# A minibinder against a YtkA-like domain

## The starting design

The starting design was a 67-residue minibinder modeled against a YtkA-like domain-containing protein from Actinomycetota.

Target sequence: MDATLLLSDFAEAVNGKLYVMGGGWNVLFAGGQPVNTSLAILVVVPWDQTNQKHALTIELLTDDGEPVDVGGQQVAVSGDFEVGRPPGVKPGTSMNTPFVWNFNGLVLEPGGYEWKLAIDGEPVTSRAFQVLAAPGAANA

Starting binder sequence: MITYFVKSLEEADKIIDEKVKEGKVSKGSYILERFKYTNSSIFAGNKDYPKDIKEGEYYIIVTFYEN

The predicted pose of the binder on its target:
């Protein structure tokens, strides 16, 4: 099962479509300051995996592979999904499924990080990014 | 496509059954999602989430392929 994960300033999944604003960055100049970060995801579900429940997890990790915690809780997503078959779709057609999570007020120290997405316990994709010092801190 | 947010599989099944009985939806032609509501201090969510959802509870999303 394939997936694309994009970091963005804001996103929505509405009526089976992704709407992404400010997407494609992997450097964040806001170390120590609250930031808004969105995960825009498109999962491609093969036909023979439709009408089946699939587990989905997303974890925020440091570049050392350690979980990132906020308020004593790991920053993560967990759940499951099942994609149906619309009438008239030719057998063998993969079904695209969008997902979005918006995180506001996330505070990260400068360093390397990675969002890691797994489906049914298997790693599918990841997106690394770096957090650098906020520009305002240099002017203090 | 039309999306519904509910707090239980029972509510999701009720919506699905109603649409199937009305002839608007075929069996197996919808998307079902179930995710845990966590990190509530930083998770913006969706404006359509159940307003009384609490940390650790599940939310359910049903999306229909509209004809």
């Amino acid at each position: 099962m394939d997936a694309t994960l994009l970091l963005s300033d804001f996103a929505e999944a509405v009526n089976g479509k992704l709407y992404v604003m400010g997407g494609g960055w992997n450097v964040l100049f806001a170390g120590g300051q609250p930031v808004n970060t969105s995960l825009a995801i498109l999962v491609v579900v093969p036909w023979d995996q439709t009408n089946q429940k699939h587990a989905l997890t997303i974890e925020l990790l440091t570049d050392d592979g350690e979980p990132v915690d906020v308020g004593g809780q790991q920053v993560a997503v967990s759940g499951d999904f099942e994609v149906g078959r619309p009438p008239g779709v030719k057998p063998g057609t993969s079904m695209n499924t969008p997902f979005v999570w918006n995180f506001n007020g996330l505070v990260l120290e400068p360093g390397g990080y990675e969002w890691k997405l797994a489906i049914d316990g298997e790693p599918v994709t990841s997106r690394a990014f770096q957090v650098l010092a906020a520009p305002g801190a240099a002017n203090a | 496509m039309i999306t519904y947010f509910v707090k239980s599989l029972e509510e999701a099944d009720k919506i699905i059954d109603e649409k199937v009985k009305e002839g608007k939806v075929s069996k197996g032609s919808y998307i079902l999602e179930r995710f845990k509501y966590t990190n509530s201090s930083i998770f913006a969510g969706n404006k359509d989430y159940p307003k009384d959802i609490k940390e650790g509870e599940y939310y359910i999303i049903v999306t229909f392929y509209e004809n």

The structures here were computed, so every effect on binding is a prediction, not a measurement.

Binder strand 2 ran alongside target residues S78 to G84, joined to them by backbone hydrogen bonds, while strand 3 paired with target N102 and N104. Binder F35 lay among target L56, V77, G79, F99 and W101, and binder R34 formed a salt bridge with target D80.

Each mutant was made from, and compared with, the parent, meaning the best design so far. All mutations were in the binder.

## The paired strands and the N-terminus

The first mutant combined I2L, R34F and F43L, and predicted affinity fell sharply. No reliable pose emerged, so the new contacts were unknown. R34F removed the charge that had paired with target D80, and F43L removed a ring lying against target W101 and F103, but neither could be singled out.

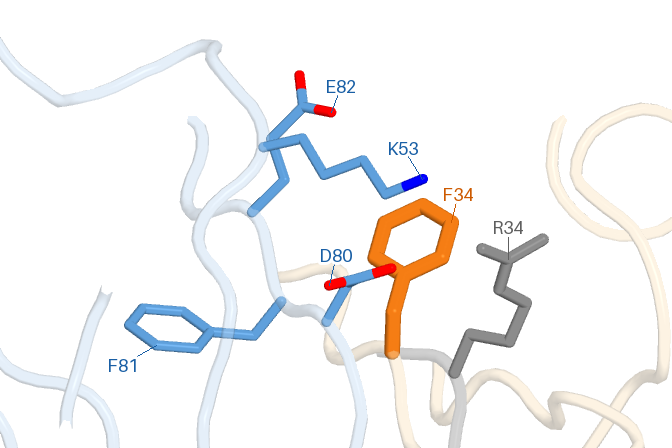
R34F near target K53, D80, F81 and E82, with the old side chain gray, the new one orange and target residues blue. Dashes in these pictures mark polar contacts in a single prediction; the discussion ignores those that don't recur across predictions.

With E33A, F43Q and A44P, predicted affinity rose greatly. A33 touched target F81 as well as F99, a hydrophobic setting that plausibly suited alanine better than glutamate. Q43 gave up the aromatic packing but took over the backbone hydrogen bonding to target N102 from position 44, where proline, which has no amide hydrogen, made only glancing contact. This suggested a shift in strand pairing, though the credit belonged to the set. The mutant became the parent.

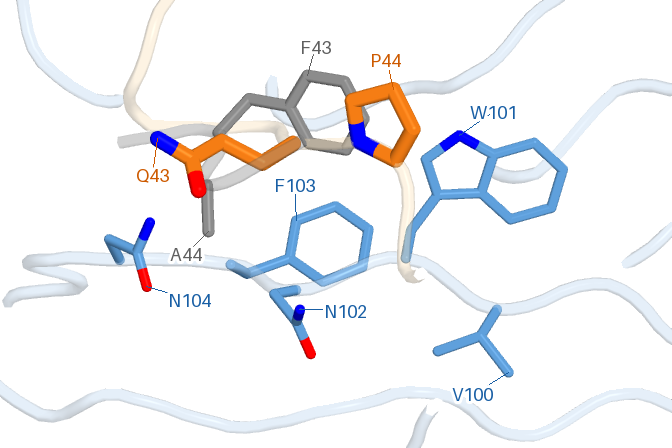
F43Q and A44P beside target V100 to N104.

M1H, I2Y and K36Y brought a steep fall in predicted affinity. H1 kept methionine's contact with target N15 but lost G16. Position 2 still only grazed N15, and Y36 retained the backbone bond to target S78. Two binder loop residues also let go, T38 of target Q73 and S40 of target N104, but these modest changes did not clearly explain the drop.

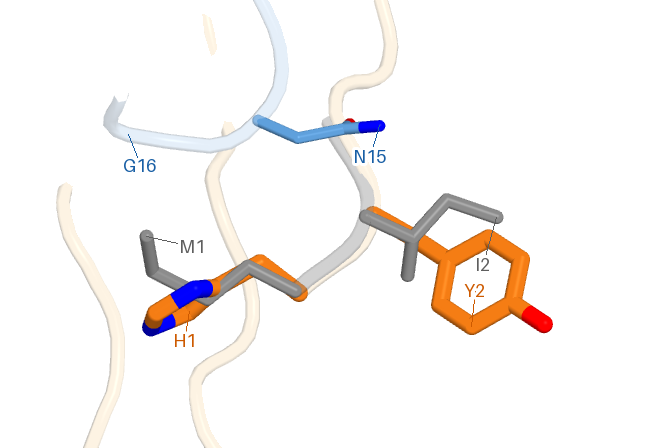
M1H and I2Y near target N15 and G16.

Predicted affinity also fell far with R34Y, T63D and Y65F. Y34 exchanged an unfavorable like-charge approach to target K53 for a hydrogen bond, but lost the salt bridge to target D80, possibly a poor trade. D63 lost a faint contact with target G16, while F65 lay against target P86 and M95 as tyrosine had.

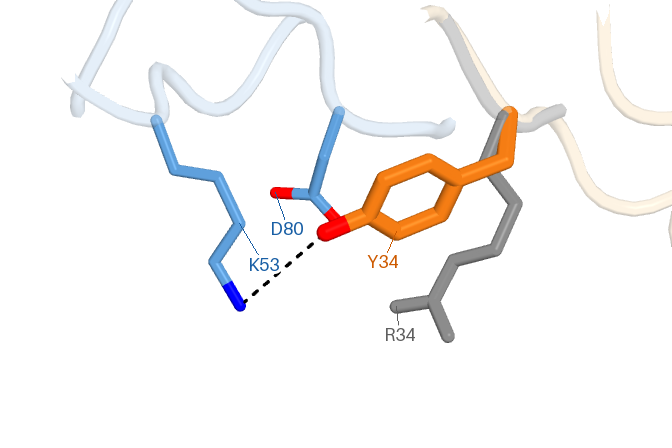
R34Y with target K53 and D80.

## The aromatic patch and the loop after strand 3

The next mutant carried F35V, N46Y and K47F, and its predicted affinity fell heavily. Of the target residues around the F35 ring (L56, G79, F99 and W101), valine reached only W101, probably leaving the patch underfilled. Y46 traded a hydrogen bond to the target A13 backbone for packing there and a bond to the P98 backbone. F47 lost the backbone bond to target E12.

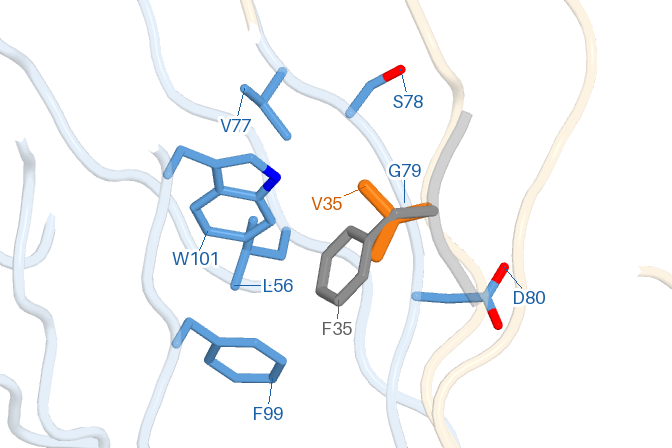
F35V among target L56, V77, G79, F99 and W101.

L32M, Q43N and N46V together produced a large fall in predicted affinity. M32 preserved the backbone bond to target E82, but V46 lost the bond to target A13. Backbone pairing with target N102 moved from position 43 to binder I42, and binder S41 lost its pairing with target N104, suggesting that strand 3 had slipped.

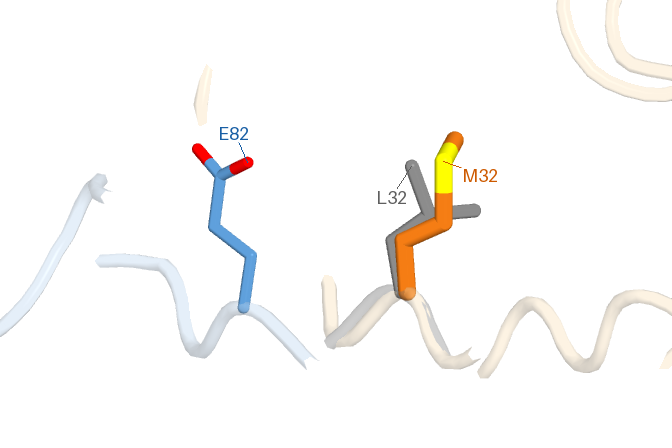
L32M beside target E82.

For S29A, Y37K and N46H, predicted affinity rose. A29 settled against target P86, which serine had only brushed. H46 lay against target A13 and F99 and hydrogen-bonded to the V100 backbone, using both the flat face and the polar nitrogen chemistry of its ring. Position 37 had no lasting target contact before or after. All three mutations passed into the new parent, with their separate contributions unresolved.

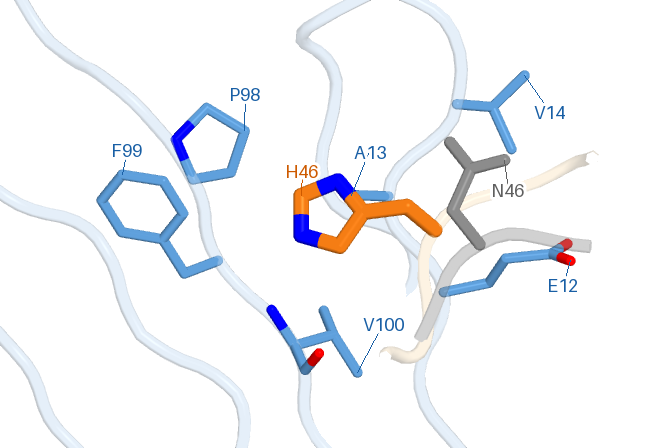
N46H near target A13, P98, F99 and V100.

Predicted affinity fell markedly with I2T, T3I and Q43A. Position 2 lost its slight touch on target N15, and position 3 lost its backbone hydrogen bond to that residue. A43 kept glutamine's backbone pairing with target N102, so retaining this bond was not enough to protect the mutant.

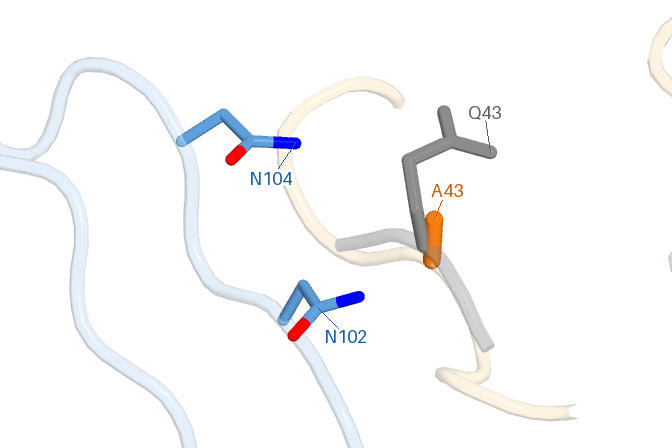
Q43A beside target N102 and N104.

The combination Q43L, G45F and Y65Q sent predicted affinity far down. G45 had made backbone bonds to target A13 and V100; F45 lost these and met target F10 instead. Glycine can fit where a side chain cannot, so the ring may have displaced the loop. L43 also lost its pairing with target N102, and Q65 lost tyrosine's contact with target P86.

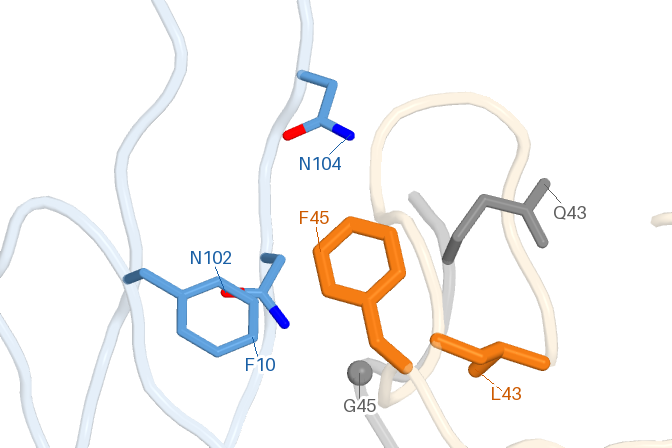
G45F and Q43L with target F10, N102 and N104, the old binder overlaid on the new pose.

When A33T, F35H and K36G were combined, predicted affinity fell a long way. T33 kept target F99 but lost F81. H35 still met target F99 and W101 and bonded to the V100 backbone, yet no longer reached L56, V77 or G79. As with valine, a smaller side chain seemed to cover this greasy patch poorly. G36 kept the backbone bond to target S78.

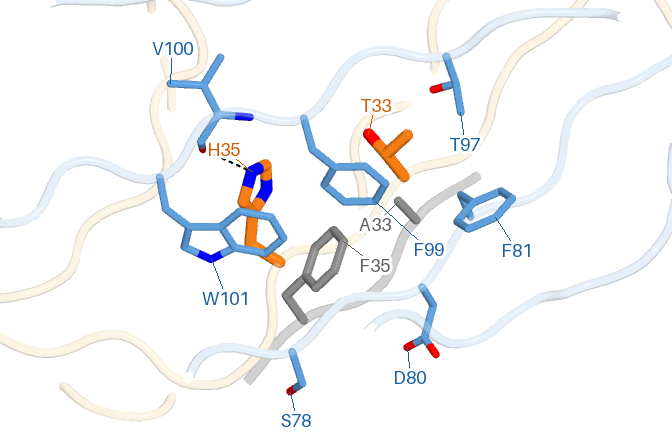
F35H and A33T near target F81, F99, V100 and W101.

## The flanking loops and strand edges

K47N, E55N and Y65F lowered predicted affinity. N47 kept lysine's contacts with target A13 and V14 and added a bond to the N15 backbone, but lost contact with the acidic E12, a natural neighbor for lysine. N55 lost a marginal contact with target Q73, while F65 touched target M95 in addition to P86.

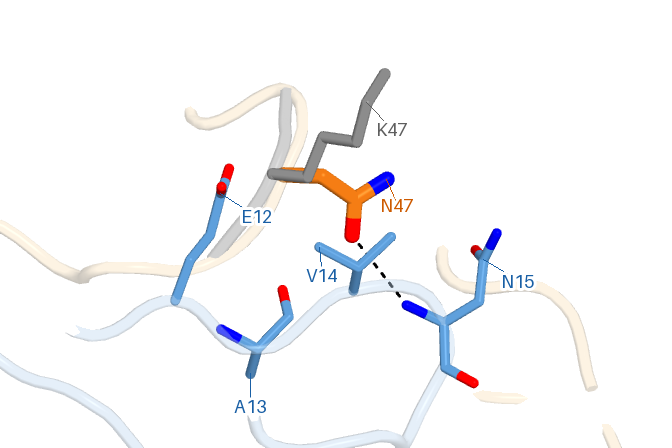
K47N alongside target E12, A13, V14 and N15.

A large fall in predicted affinity followed S26L, P44L and H46V. L26 stayed against target P87, and L44 made firmer contact with target W101 than proline had. V46 lost histidine's contacts with target F99 and V100, merely skimming E12 and A13. Elsewhere, binder Y59 lost its hydrogen bond to target W101 and binder A29 left target P86, so the cost may have been spread widely.

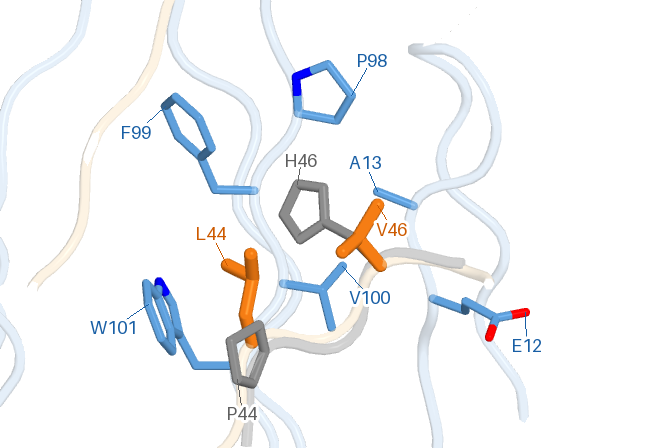
H46V and P44L near target E12, A13, F99, V100 and W101.

With Y30F, A33K and K47L, predicted affinity fell. F30 kept the backbone bond to target G84. K33 retained alanine's contacts and added hydrogen bonds to target T97 and the P98 backbone, but neighboring binder H46 lost hold of target F99 and V100, perhaps through crowding. L47 kept target V14 while losing E12 and A13.

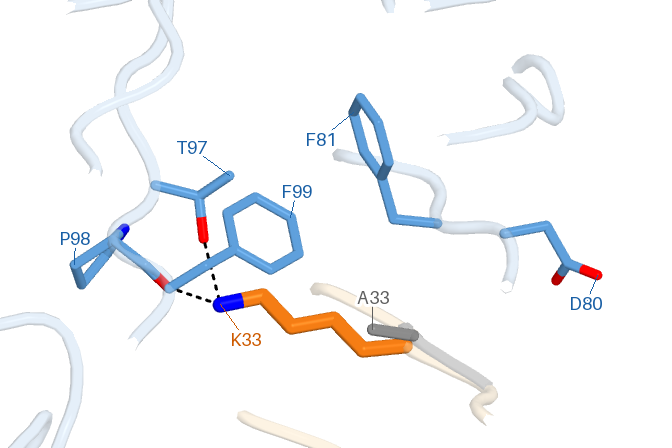
A33K among target F81, T97, P98 and F99.

The mutant with A29N, K47R and E55D showed a sharp fall in predicted affinity. R47 kept lysine's contacts and added a salt bridge to target E12. N29 touched target P87 instead of P86, and D55 lost a faint contact with target Q73. The contacts did not account for so large a drop.

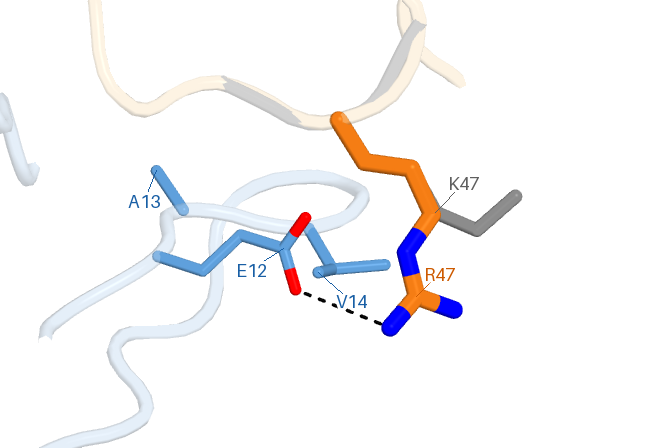
K47R beside target E12, A13 and V14.

Predicted affinity fell steeply for S26T, A33L and E55K. T26 still touched target P87, and K55 remained at the fringe of target Q73. L33 kept target F99 but lost F81, while binder F35 lost its own contact with F99. The bulkier leucine may have disturbed how strand 2 sat.

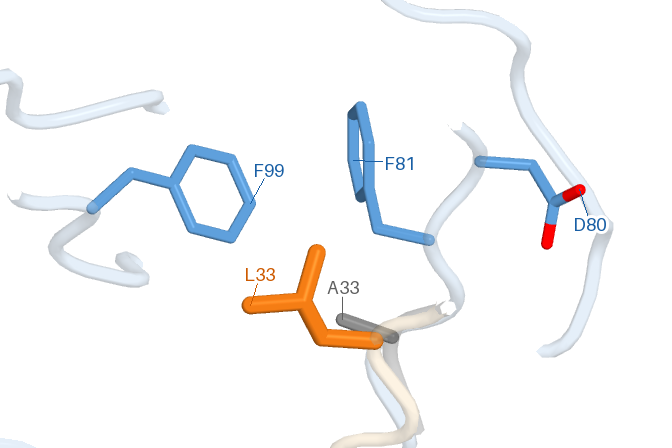
A33L near target D80, F81 and F99.

I2L, P44D and E55L left predicted affinity essentially unchanged. L2 and D44 stayed as peripheral as the residues they replaced, and L55 made fuller contact with target Q73. Binder N39 gained bonds to the backbone of target Q73 and Q74, while binder H46 lost its bond to target V100. The parent was retained.

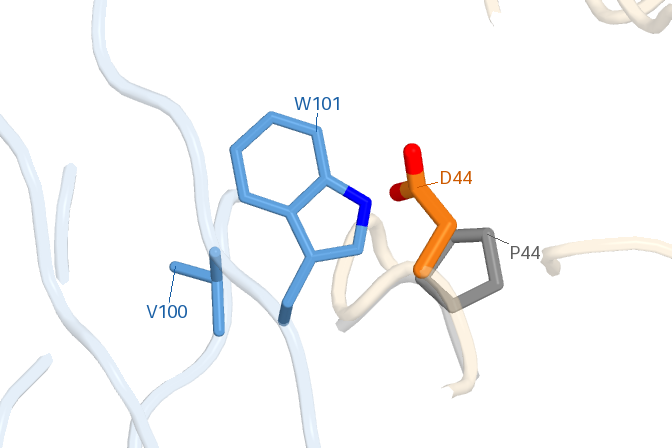
P44D beside target V100 and W101.

With T38N, S41Q and H46L, predicted affinity held about level. N38 turned a glancing contact into a hydrogen bond to the target A76 backbone. Q41 kept serine's pairing with target N104 and added bonds to the N104 and G105 backbone. L46 lost histidine's contacts with target F99 and V100, so either the new bonds compensated or those contacts mattered little. The parent again stayed.

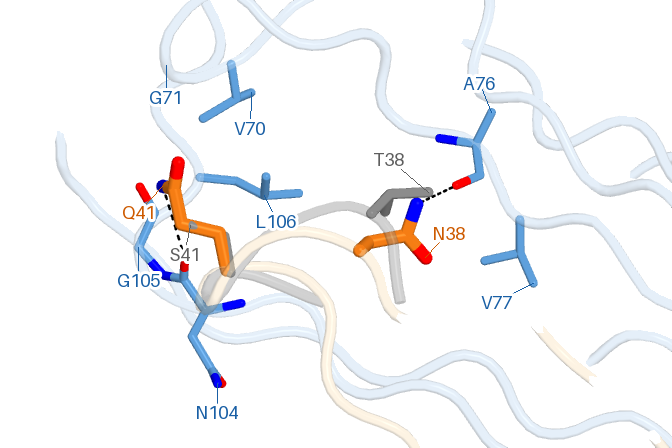
S41Q and T38N near target A76, N104 and G105.

## The resulting interface

The best design carried E33A, F43Q and A44P together with S29A, Y37K and N46H. Its predicted affinity was far above that of the start, and its interface was modeled with confidence.

Final binder sequence: MITYFVKSLEEADKIIDEKVKEGKVSKGAYILARFKKTNSSIQPGHKDYPKDIKEGEYYIIVTFYEN

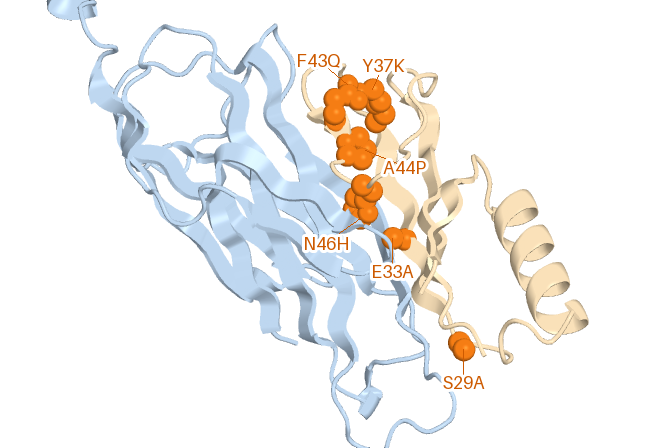
The final complex, with the target pale blue, the binder pale orange and side chains differing from the start shown as orange spheres.

## What the target wants

Because mutations always came in groups, preferences at single positions remained inferences. The predictions favored backbone pairing on two fronts: binder strand 2 with target S78 to G84, and binder residues 41, 43 and 45 with target N104, N102, V100 and A13.

Among binder side chains, they favored a large hydrophobic ring at 35 for the patch around target F99 and W101, a small alanine at 33 beside target F81 and F99, and arginine at 34 opposite target D80. Glutamine at 43, glycine at 45 and lysine at 47 were never bettered. Alanine at 29 and tyrosine at 65 suited target P86. Histidine at 46 fitted against target A13 and F99, although leucine was tolerated alongside other changes, as were aspartate at 44 and leucine at 2 and 55.

The predictions argued against shrinking residue 35, enlarging 33 or 45, removing the charge at 34, and unsettling the pairing of strand 3. An extra hydrogen bond or salt bridge was no guarantee of higher predicted affinity, and the favored design kept both strands paired and the aromatic patch filled.